Scientist: The target is an NlpC/P60 domain-containing protein from Hyphomicrobiales: MTFDEYVGLPWLDRGRDREGTDCWGLLAMVYAERFGIVLPSFRDDYQTAADGEAVAGLINGHRSEWTEVPAGEERPGDALLMSLAGMPRHIGVVVCKGLVLHIERGAGSLIEGYHSMRLRRRVLGFFRHEKMA

The starting design is a 92-residue minibinder: DREELRRRAARLGRSAYRAAKEAVKSGDPKEYGFVAKVLAQSKSPTFQLLARFFKRQAKRKTVTLTEESARRLIRAAVRGDAKELERLIREA

Predicted complex (target, then binder):
Amino acid sequence: MTFDEYVGLPWLDRGRDREGTDCWGLLAMVYAERFGIVLPSFRDDYQTAADGEAVAGLINGHRSEWTEVPAGEERPGDALLMSLAGMPRHIGVVVCKGLVLHIERGAGSLIEGYHSMRLRRRVLGFFRHEKMA
Amino acid sequence: DREELRRRAARLGRSAYRAAKEAVKSGDPKEYGFVAKVLAQSKSPTFQLLARFFKRQAKRKTVTLTEESARRLIRAAVRGDAKELERLIREA
């Protein structure tokens, strides 16, 4: 399974298509297209407010749909929760062990190593959707 | 369509180059393993060739690859230029 078609998409706050997406939107796009799983939009549920719980709260609010996966047991399609500016506000898709597909403000989407110096201290946890289990 | 494939190659190449820059900056050859994994997301023969090169680099004790040489390697792979890529690999 490859995810290269999702690389280079532009950032847009609350964006939900290939002309612009945010981190949750990218995850939702991959889930719908690759796994046939429709995730909640959450466009109206979170804003750009500086609350450190926004993305983590979305996963926690849907806890029955998501199960935390121990580090080292993650697989393609699992969600990777990461910190952004010290807050649990960022999410991506595991491509394979060691690689995440994600998007950040100011840059297009990319695939990079989550054990790398840039990301390893930002990793907070892996989560598997119930329809993936 | 051929133009879409070129655009996808270019975008993946930029991801690989970002990983390569981080690997060079770190001085840790194991970081090249991430570059190899990124490149391997493409079935392109030149991306596969370059992924093998970076996998070998990940096993060395020290790395002398520069950001500029990494850029040239990745650009050759993106262009599908196997002869230029092989030449650059020999020089690296």

How does it sit?

Colleague: The structures and binding effects here all come from prediction, so they are presumably reasonable guesses, not measurements. Two binder helices meet the target. On helix 1, R8 forms a salt bridge with target D4, while R11 and S15 hydrogen-bond to the backbone of target V7 and I111. Binder R18 lies against target L110 and R118 and pairs with E112. On helix 2, E31, F34, K37 and V38 cover the target's strand residues L99, I111 and G113 and the loops nearby.

Scientist: Binder K37 hydrogen-bonds to the backbone of target K97 and rests on L99. Does K37V improve binding?

Colleague: No, predicted binding is far worse, with no reliable pose. Valine probably lacks the reach, and it has no group to donate that bond.

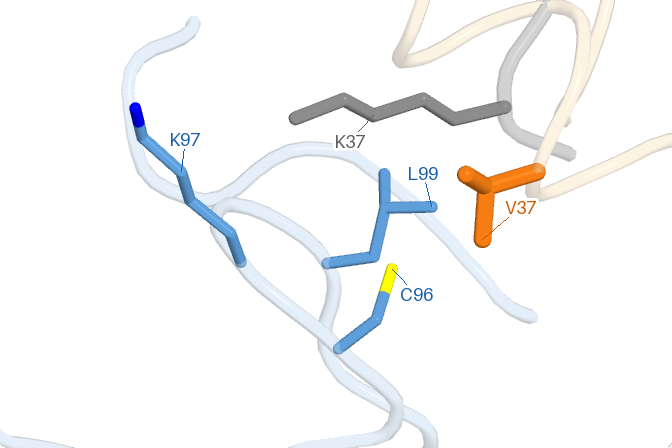
K37V near target C96, K97 and L99, with the old side chain gray, the new one orange and the target's residues blue. Throughout, dashed lines are the polar contacts of just the one model drawn; the text counts only contacts that most of the models share.

Scientist: Binder F34 lies across target G113, H115 and S116. What consequence does F34A have?

Colleague: Predicted binding is about unchanged. Alanine only grazes target L99, and binder V38 loses target I111. New contacts, from binder K37 to target C96 and binder Q41 to target T2 and V95, may compensate.

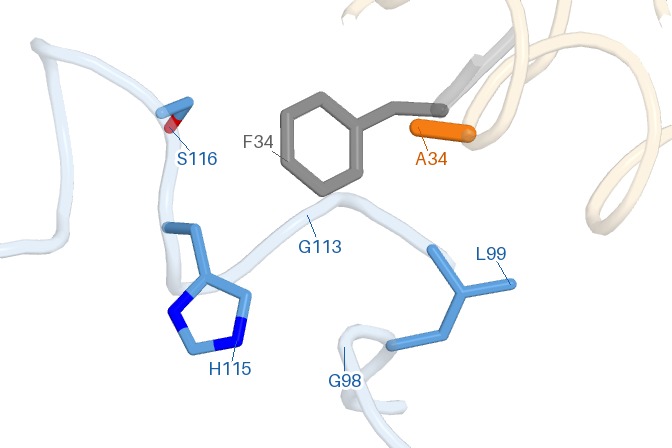
F34A near target G98, L99, G113, H115 and S116.

Scientist: Binder E22, on helix 1, just brushes target R118. Where does E22L land relative to the starting design?

Colleague: Above it in the predictions, so it becomes the working design. Leucine settles against target R118, whose hydrocarbon stem probably offers a nonpolar surface. Binder E31 and Q41 also gain target M117 and L99, respectively, though some contacts elsewhere drop away.

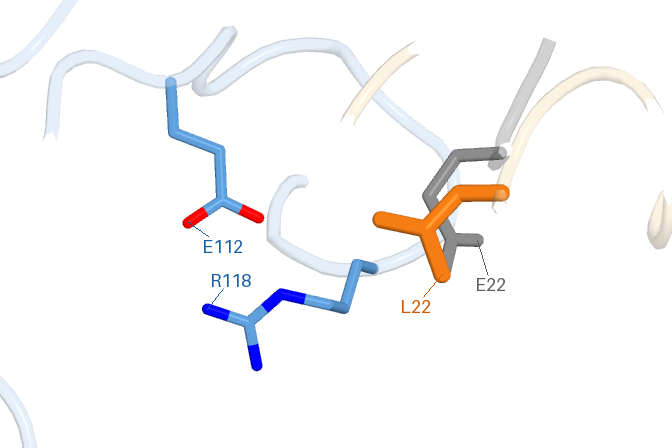
E22L near target E112 and R118.

Scientist: Binder V38 sits against target I111. Explain what V38P does.

Colleague: It severely impairs predicted binding, and no convincing complex forms. Proline lacks the backbone NH that a helix relies on, so it likely distorts helix 2.

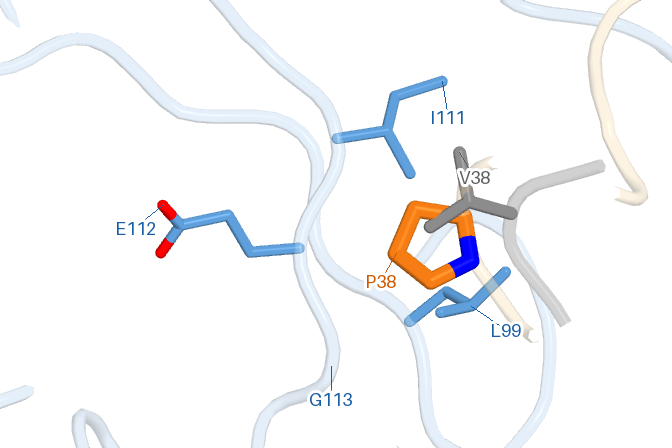
V38P near target L99, I111, E112 and G113.

Scientist: In the working design, binder K37 rests on target L99. Does K37R improve binding?

Colleague: No, it is predicted to make binding worse. Arginine keeps target L99 and even hydrogen-bonds to the K97 backbone, so the contacts don't explain the loss.

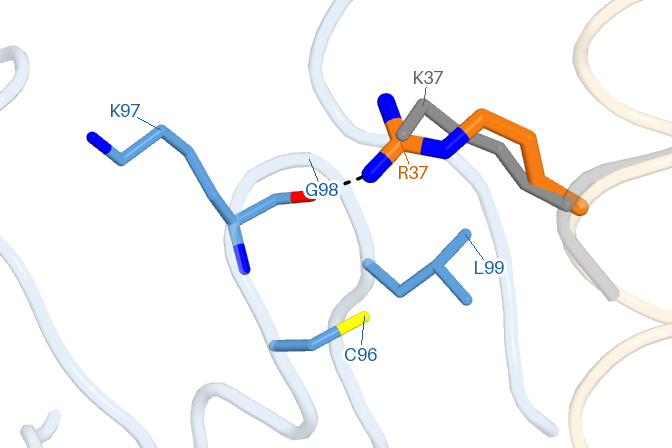
K37R near target C96, K97, G98 and L99.

Scientist: Binder L12, on helix 1, lightly touches target D4 and I111. What follows from L12Y?

Colleague: Modelled binding becomes weaker. Tyrosine reaches target V7, and binder R11 and S15 gain contacts, but binder R8 loses its salt bridge to target D4. The larger ring may shift how the helix sits.

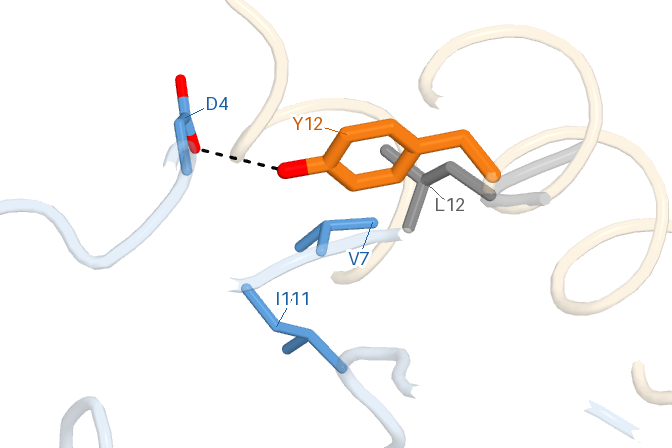
L12Y near target D4, V7 and I111, with the old binder laid onto the new pose.

Scientist: Binder S26 only skims target M117. Where does S26D land?

Colleague: Far below the working design, with no dependable predicted pose. So faint a contact explains little, though a charge beside nonpolar methionine could be costly.

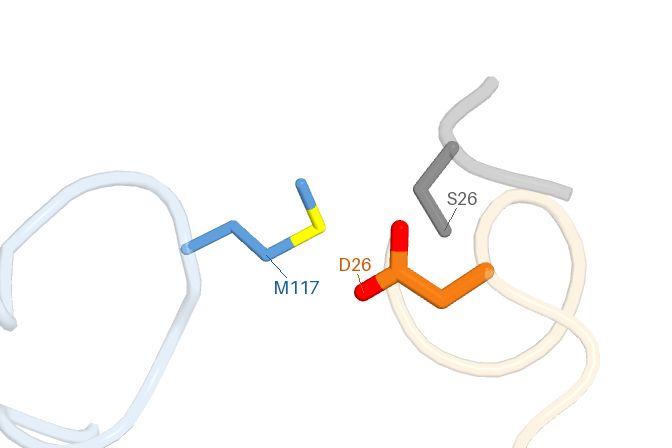
S26D near target M117.

Scientist: Back to binder K37, against target L99. Explain what K37I does.

Colleague: It greatly impairs computed binding and leaves no trustworthy pose. Like valine, isoleucine branches close to the backbone. This position seems to prefer a long, flexible chain, with lysine fitting better than arginine.

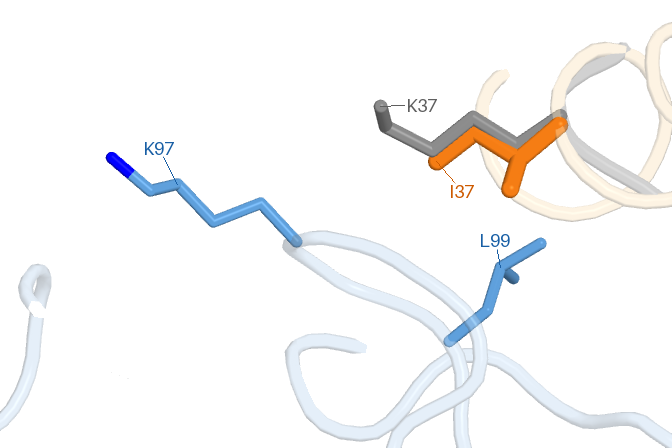
K37I near target K97 and L99, with the mutant laid onto the earlier design's pose.

Scientist: Binder A19, on helix 1, has no consistent contact with the target. Does A19S improve binding?

Colleague: Yes, the predicted gain is large, and it joins E22L in the working design. Serine only brushes target E112. A hydroxyl may suit that acidic neighbor, but the contact is too slight to account for the gain.

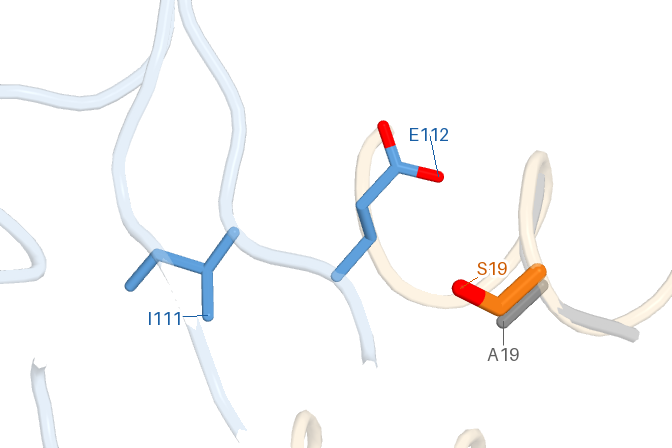
A19S near target I111 and E112.

Scientist: Binder L12 now leans on target D4. What consequence does L12S have?

Colleague: Predicted binding becomes much weaker. Serine hardly reaches target D4. Taken with tyrosine, this suggests that a medium-sized nonpolar side chain best fills the space.

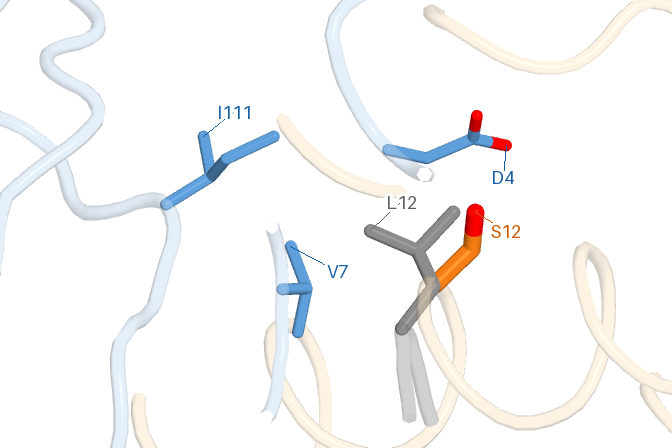
L12S near target D4, V7 and I111.

Scientist: Binder F34 covers target G113, H115 and S116. Where does F34P land?

Colleague: Below the working design, as modelled. Proline makes only glancing contact with target G113 and S116. It covers less surface and may strain the helix.

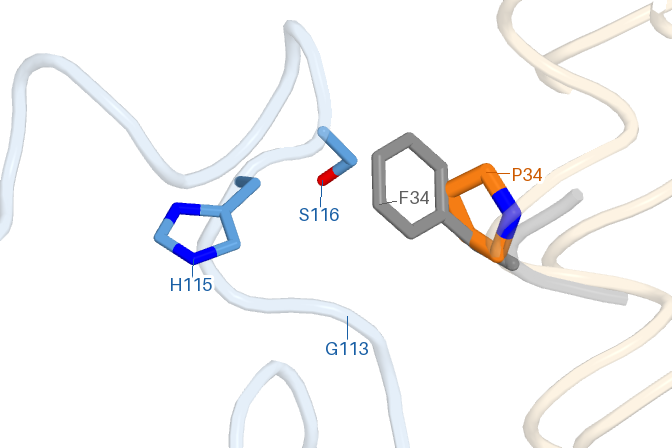
F34P near target G113, H115 and S116.

Scientist: Explain what V38K does, where the binder's valine meets target I111.

Colleague: It sharply impairs predicted binding, and no credible pose emerges. Lysine would probably bury a charge against the target's nonpolar L99 and I111.

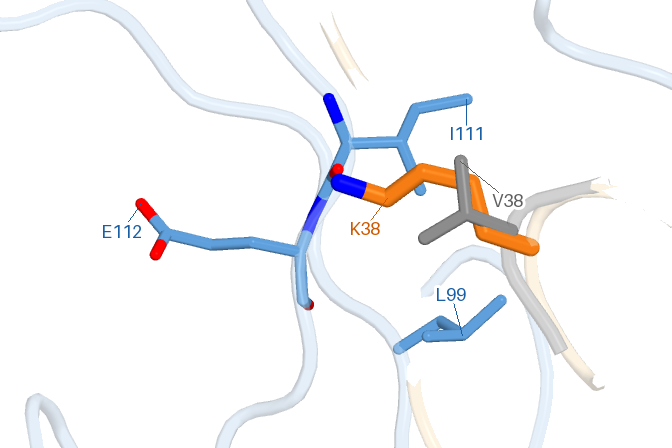
V38K near target L99, I111 and E112, with the mutant laid onto the earlier design's pose.

Scientist: Binder F34 still spans target G113, H115 and S116. Does F34A improve binding in this working design?

Colleague: No, here it makes predicted binding worse. Alanine just skims target L99 and G113. Binder Q41 trades target L99 for I111 and a hydrogen bond to the F3 backbone, while binder E31 loses its packing against target M117. The Q41–L99 and E31–M117 contacts arrived with E22L, which may be why a once neutral change now has a cost.

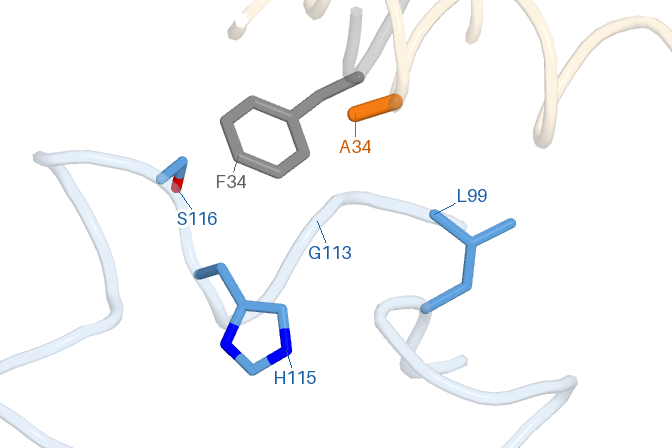
F34A near target L99, G113, H115 and S116.

Scientist: Binder E31 lies against target S116 and M117 and hydrogen-bonds to the M117 backbone. What comes of E31D?

Colleague: Computed binding becomes far weaker. Aspartate holds no lasting contact, and binder F34 loses target S116, although binder V38 and Q41 find new partners. The charge is the same, so being one carbon shorter is the likely problem.

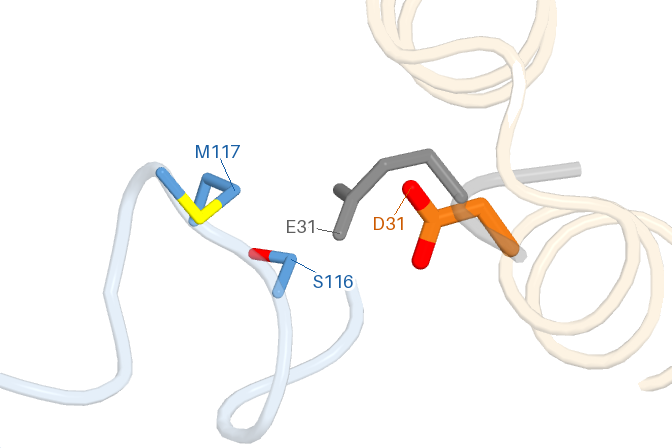
E31D near target S116 and M117.

Scientist: Where does F34I land, replacing the binder's ring over target G113, H115 and S116?

Colleague: It is predicted to be on par, so the working design keeps F34. Isoleucine retains only target S116. Binder V38 gains target L99, while binder L22 loses target R118. Given the alanine and proline mutants, nonpolar bulk seems to matter more here than aromaticity.

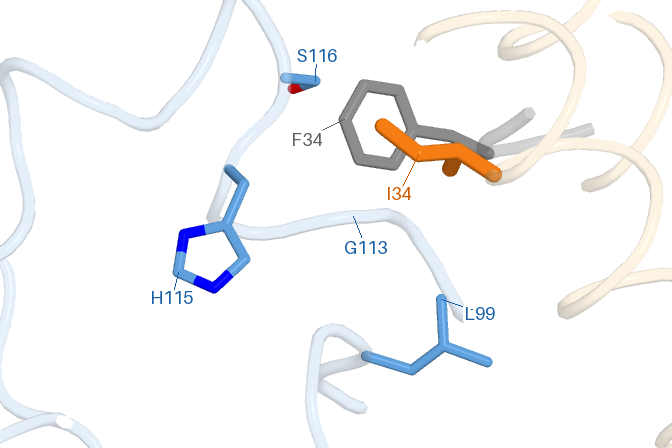
F34I near target L99, G113, H115 and S116.

Scientist: Explain what V38I does at the binder's contact with target I111.

Colleague: It enhances predicted binding and is carried into the working design. Isoleucine touches both target L99 and I111. Its extra carbon probably fills out this nonpolar patch without lysine's charge or proline's backbone strain.

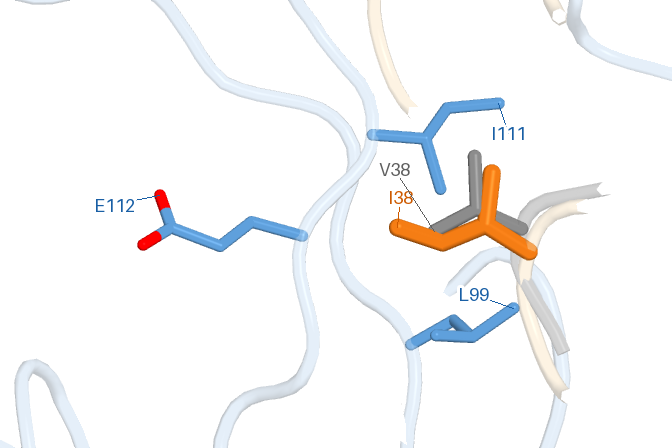
V38I near target L99, I111 and E112.

Scientist: Binder R18 now rests on target L110. Does R18M improve binding?

Colleague: No, the prediction is roughly neutral, so R18 stays. Methionine keeps the contact with target L110, suggesting that chain length matters more than charge at this point.

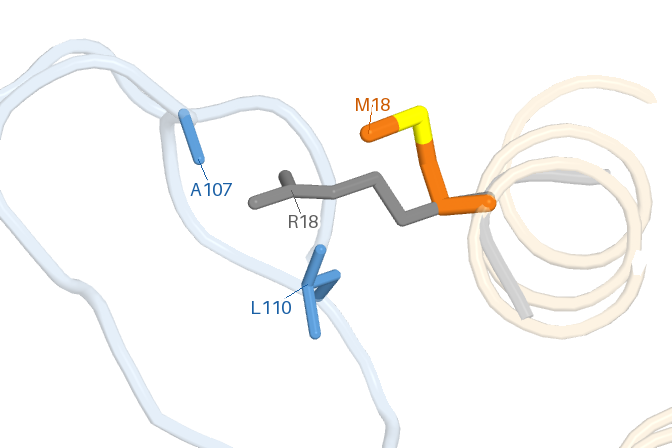
R18M near target A107 and L110.

Scientist: Which design comes out best overall?

Colleague: The one with A19S+E22L+V38I. It has a confidently modelled interface and is predicted to bind far better than the start.

Its sequence is: DREELRRRAARLGRSAYRSAKLAVKSGDPKEYGFVAKILAQSKSPTFQLLARFFKRQAKRKTVTLTEESARRLIRAAVRGDAKELERLIREA

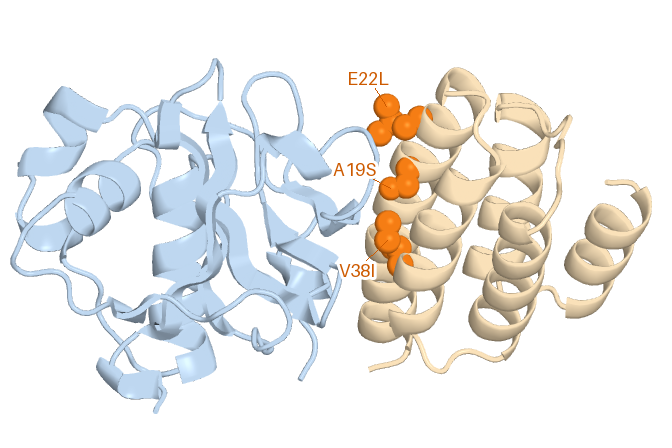
The whole final complex, with the target pale blue, the binder pale orange and the side chains that differ from the start as orange spheres.

Scientist: So what does this target want from a binder?

Colleague: The predictions favor nonpolar cover for its strands, with polar contacts around it. On binder helix 2, that means isoleucine at 38 against target L99 and I111, lysine at 37 along L99, a bulky nonpolar residue at 34, and glutamate at 31 to reach the target's M117 backbone.

On helix 1, they favor leucine at 12, serine at 19, leucine at 22 against target R118, and arginine or methionine at 18 against target L110. Binder R8 and S15 keep their bonds to target D4 and the I111 backbone, though no mutant tests them directly.

The predictions argue against proline at 34 or 38, lysine at 38, and valine, isoleucine or arginine at 37. They also disfavor aspartate at 26 or 31, serine or tyrosine at 12 and, in the improved design, alanine at 34.